The target was a putative hydrolase from Leptospira, and the site spanned several strands, the loops around them and a few helical residues.

Target sequence: MLPYQSFVNQLSRDFDAIPDTSETKSGVIFPLFGSKETAEGIILTERAKHLKSHPGQISFPGGVMETSDPNLLVTALREWEEEMGVERTALDILGKLQGLHTRTGFHITPFLAKYDGDFTFSQNKDEVERIILLPFSDLWTRPFYAIQIPGREPNHFAYYFDLPDGLLWGATCEMILRFLKEHSPFDRSPQIVQPNLTKPPYLDPKSL

The starting 79-residue minibinder: NQLEYDPERLSGLIKKVRHVLDADPHISDAFRAEYEAIAEAAENSDDEDELAQLQLQILGLRLEIFFDNPFSEARKLLQ

All structures and binding changes here were computed from a model, not measured. Substituted residues are always the binder's, and the partners they touch are the target's.

The first variant combined E34D and E64K. Both glutamates had formed salt bridges with target Arg103 and Arg152, and Glu64 also lay against Ile149. The pair was likely a large setback. No reliable binding mode emerged, plausibly because lysine put a positive charge beside two arginines, though the shorter Asp34 may have contributed.

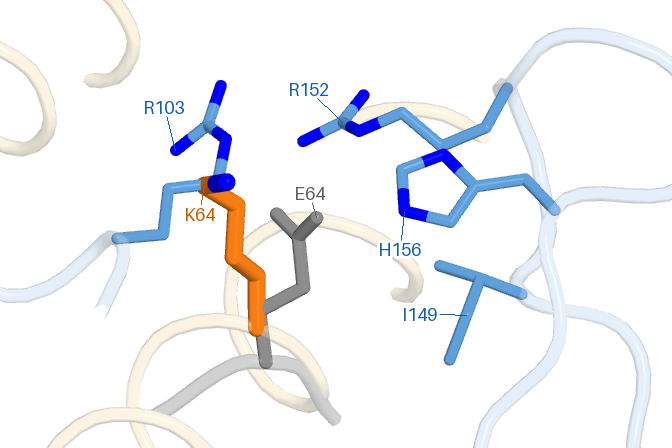
E64K overlaid on the earlier pose near target Arg103 and Arg152, with the old side chain gray, the new one orange and target residues blue. Dashes in these pictures mark polar contacts in a single prediction; the text counts only contacts that most of the models share.

L59Y and E64R replaced a leucine resting on target Leu197 and Tyr202 and that same bridging glutamate. Predicted affinity sank far below the starting design's. The model could not place the binder with confidence, and charge reversal at position 64 was again a suspect, though not isolated.

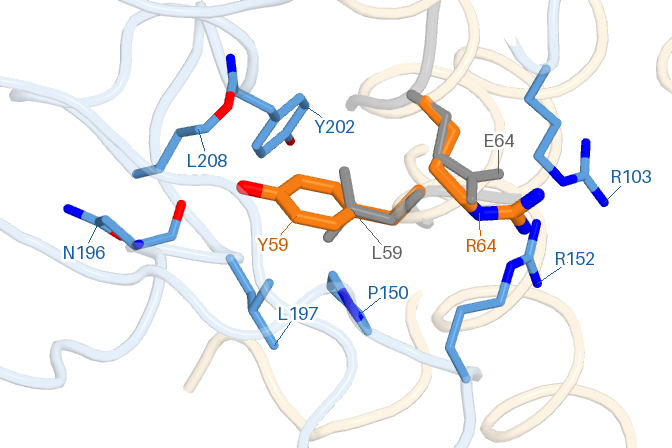
E64R and L59Y overlaid on the earlier pose near target Arg103, Arg152, Leu197 and Tyr202.

L56K changed a helix 3 leucine that grazed target Pro150, Gly151 and Leu197, while K76E changed a helix 4 lysine hydrogen-bonded to His50. Together they were predicted to stabilize the complex, and both were carried forward. Lys56 stayed peripheral, and Glu76 hydrogen-bonded to the His50 backbone. An acid may have suited the neighbourhood of target Lys49, but either substitution could have supplied the gain.

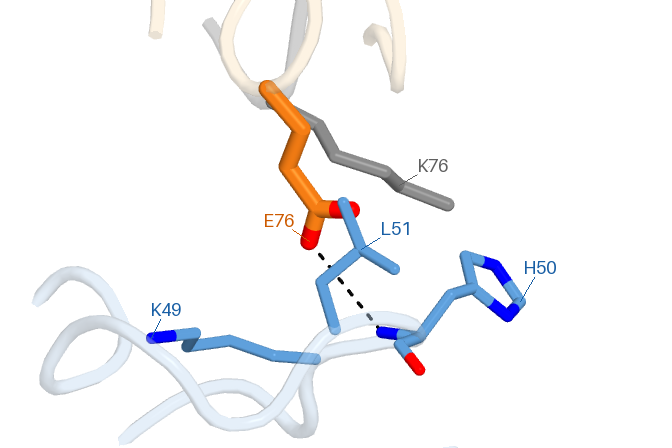
K76E beside target Lys49, His50 and Leu51.

Next came H26R and L63Y. His26, in a binder loop, had hydrogen-bonded to target Thr24 and touched Phe106, while Leu63 sat against Ile149, Pro150 and Tyr202. This was likely a major step back from the best design so far. The binder shifted, Arg26 kept only the packing against Thr24, and Tyr63 traded Tyr202 for Pro195 and Pro201. Either change could have unseated it.

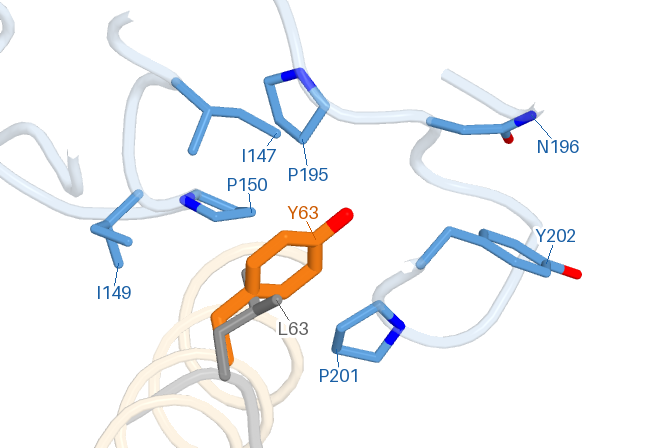
L63Y among target Ile149, Pro150, Pro195, Pro201 and Tyr202.

H26R was then paired with E64D, altering the histidine on target Thr24 and Phe106 and shortening the acid between the arginines. Modelled affinity fell far below the best design so far. Asp64 kept both salt bridges, but Arg26 reached to the Lys49 backbone, the pose moved, and binder Ser28 lost its backbone hydrogen bond with Thr104. That made Arg26 the likelier cause.

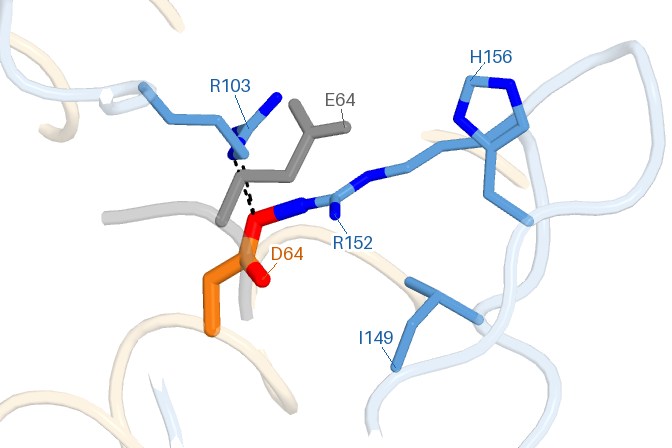
E64D beside target Arg103 and Arg152.

H26D and D68E changed that histidine again, along with an aspartate that touched target Thr102 and Thr104 and hydrogen-bonded to the Arg103 backbone. The computed result was a strongly destabilized complex. Asp26 only brushed the target, and Glu68 retained just Thr104. Losing the ring and lengthening a closely fitted acid may both have hurt.

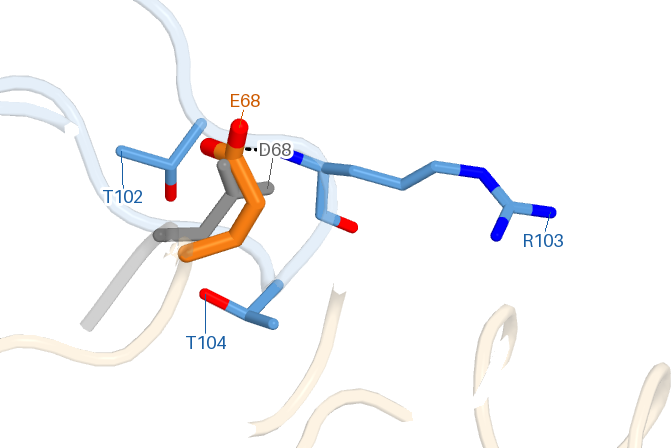
D68E against target Thr102, Arg103 and Thr104.

Another variant joined L63Y and E64D on helix 3, where the leucine had touched target Ile149, Pro150 and Tyr202 and the glutamate had bridged both arginines. This was likely an improvement, and it became the best design so far. Tyr63 settled against Ile149, Ala158 and Trp169, Asp64 held both bridges, and the backbones of binder Gly60 and Phe66 gained hydrogen bonds to Arg152 and Gln57, respectively.

A larger ring beside a shorter acid may have seated the helix better. Each substitution had fared badly alongside H26R, which suggested that Arg26 was the problem, although the two might also have needed each other.

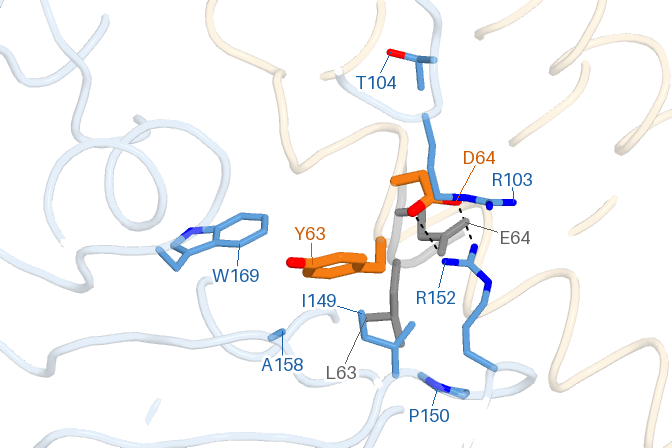
E64D and L63Y with target Arg103, Ile149, Arg152, Ala158 and Trp169.

H26Y and E73A replaced the histidine lying on target Thr24 and Phe106 and a glutamate with no consistent partner. Predicted affinity stayed about level with the best design so far, and neither was kept. Tyr26 preserved both contacts and added Val64, suggesting that a flat ring suited this spot better than arginine or aspartate had.

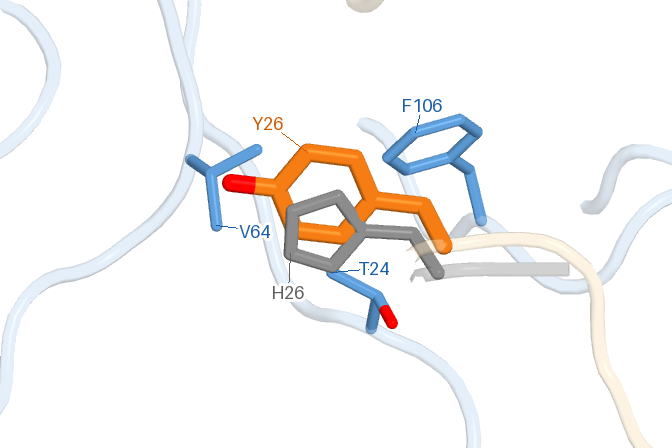
H26Y beside target Thr24, Val64 and Phe106.

Q2Y altered a loop glutamine on target Leu197 and Thr198, and F31Y a helix 2 ring on Arg103 and Thr104. In the model, they greatly destabilized the complex. The binder shifted, with Tyr2 lying along Lys199, Pro200 and Pro201 and Tyr31 leaving Thr104. New contacts also formed elsewhere, so the size of the loss had no clear explanation.

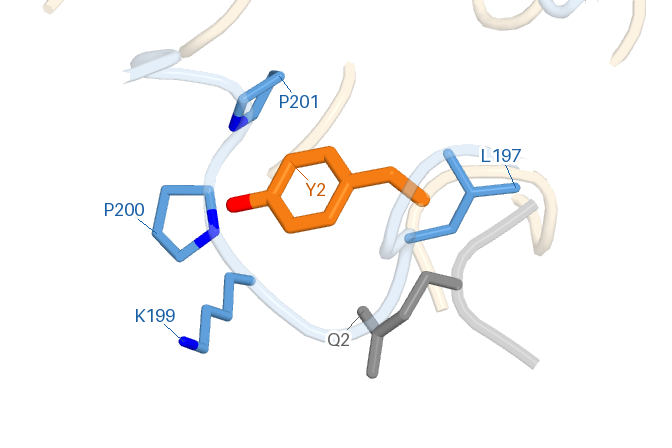
Q2Y near target Leu197, Lys199, Pro200 and Pro201, with the old binder overlaid on the new pose.

F31Y was also tried with R62F, changing the same ring and an arginine that leaned on target Pro200. This was likely a severe setback. Tyr31 hydrogen-bonded to Arg103, Phe62 hardly reached the target, and in the shifted pose binder Tyr63 left Ala158 and Trp169. Both Tyr31 variants lost that ring's contact with Thr104, hinting that the added hydroxyl fitted poorly.

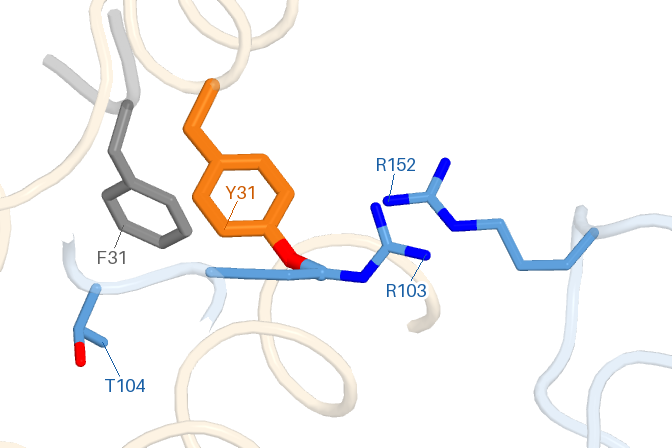
F31Y beside target Arg103, Thr104 and Arg152.

E34F and L61R replaced an acid paired with target Arg103 and a leucine that skimmed Arg103 and Arg152. Expected affinity dropped far below the best design so far. The binder took a different pose, with Phe34 on a hydrophobic patch around Phe119 and Arg61 bridging Asp138 and Asp165. Removing an acid and adding a base probably made the target's arginine pair a poor partner.

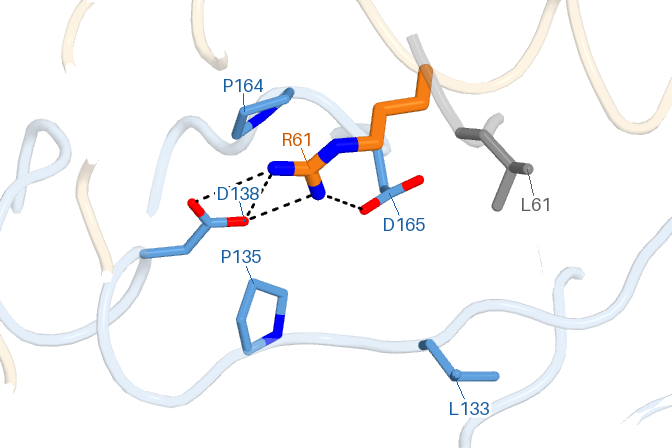
L61R near target Asp138, Pro164 and Asp165, with the old binder overlaid on the new pose.

Q2R and F71D changed the glutamine on target Leu197 and Thr198 and a ring nestled among Ser26, Val28, Gly63, Phe106 and Ile108. The prediction was a much less stable complex. No dependable pose was found, most plausibly because a carboxylate is costly to bury on that largely nonpolar surface.

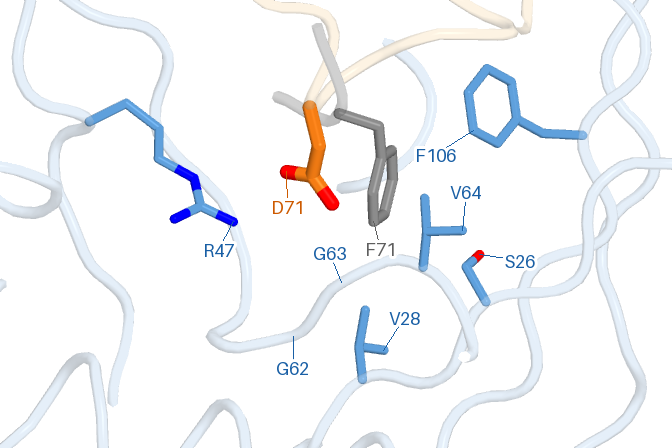
F71D overlaid on the earlier pose near target Ser26, Val28, Gly63 and Phe106.

P70S and E73G replaced a proline touching target Arg47, Gln57 and Ser59 and the unpartnered helix 4 glutamate. The variant was likely far worse. The pose shifted, and both new residues made only glancing contacts. Losing a rigid proline while adding a flexible glycine may have loosened the junction of binder helices 3 and 4.

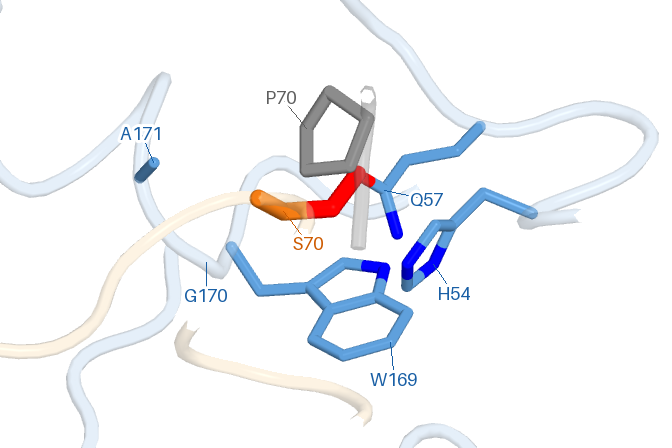
P70S near target His54, Gln57 and Trp169, with the old binder overlaid on the new pose.

F67R came with E76F. Phe67 had lain against target Leu100, Thr102, Gly170, Ala171 and Glu174, while Glu76 by then only skirted the His50 loop. Computed affinity fell below the best design so far. Arg67 kept the backbone hydrogen bond with Ala171 and gained a salt bridge to Glu174, and Phe76 rested on His50. These apparently did not repay the lost ring packing.

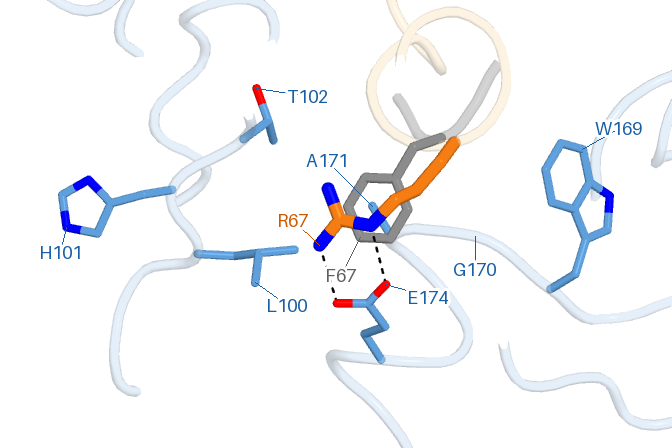
F67R among target Leu100, Thr102, Gly170, Ala171 and Glu174.

L59M and Y63S changed a leucine now on target Pro150 and the tyrosine against Ile149, Ala158 and Trp169. They were predicted to destabilize the complex severely. The binder's placement became uncertain, probably because serine was too small and polar for a surface that leucine or tyrosine had covered, though Met59 could have played a part.

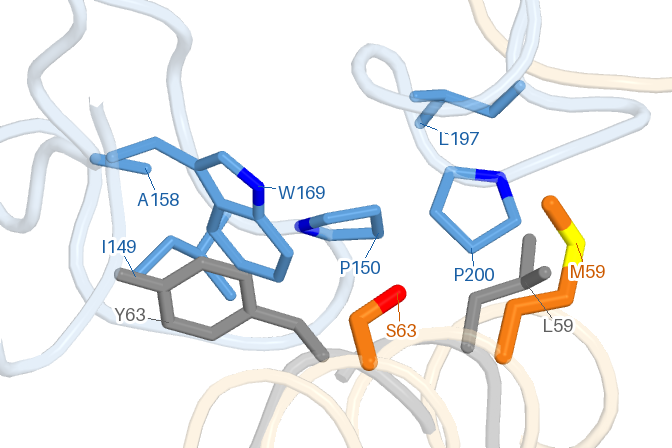
Y63S and L59M overlaid on the earlier pose near target Ile149, Pro150, Ala158 and Trp169.

Q2H and F67L replaced the glutamine on target Leu197 and Thr198 and the ring between Leu100, Thr102 and Ala171. This was likely a setback. His2 only grazed Asn196. Leu67 kept the backbone bond with Ala171 but turned toward Ala158 and Trp169, suggesting that hydrophobicity alone could not replace the ring's shape.

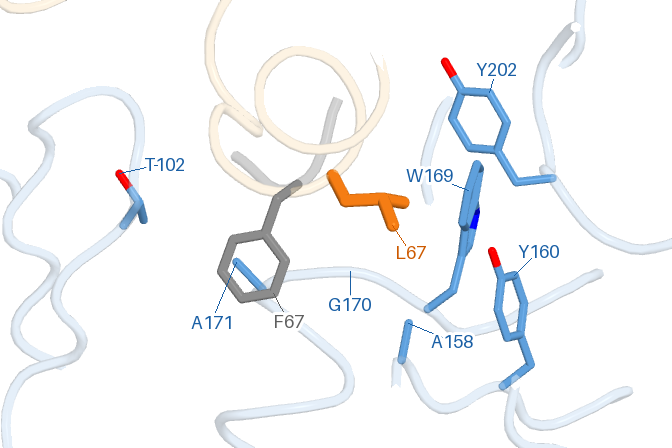
F67L among target Thr102, Ala158, Trp169, Gly170 and Ala171.

The best design overall carried L56K, L63Y, E64D and K76E, and was predicted to bind far better than the start, with a confidently modelled interface.

Its sequence: NQLEYDPERLSGLIKKVRHVLDADPHISDAFRAEYEAIAEAAENSDDEDELAQLQKQILGLRYDIFFDNPFSEARELLQ

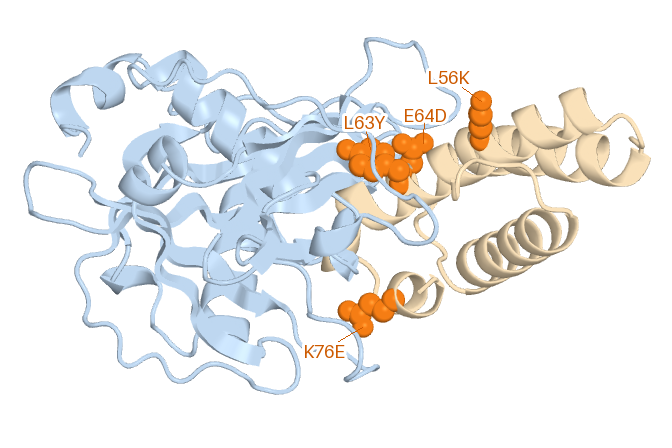
The final complex, with the target pale blue, the binder pale orange and side chains that differ from the start as orange spheres.

The predictions favored a binder whose helix 3 carried the interface. It worked best with an acid at position 64 facing target Arg103 and Arg152 and a large, mostly hydrophobic side chain at 63 against Ile149, Ala158 and Trp169, with Asp64 and Tyr63 the best pairing tried. Phenylalanine suited binder position 67, beside target Leu100 and Ala171, and position 71, over Val28, Phe106 and Ile108. Binder Asp68 hydrogen-bonded to Thr102 and Thr104, and Pro70 fitted against Arg47, Gln57 and Ser59.

Around that helix, the model favored histidine or tyrosine at binder position 26, phenylalanine at 31 and an acid at 34, with Lys56 and Glu76 at the rim. It disfavored positive charge near the target's arginine pair, arginine or aspartate at 26, tyrosine at 31, and small or charged replacements for the interface rings. Because substitutions always came in pairs, each of these preferences remains an inference.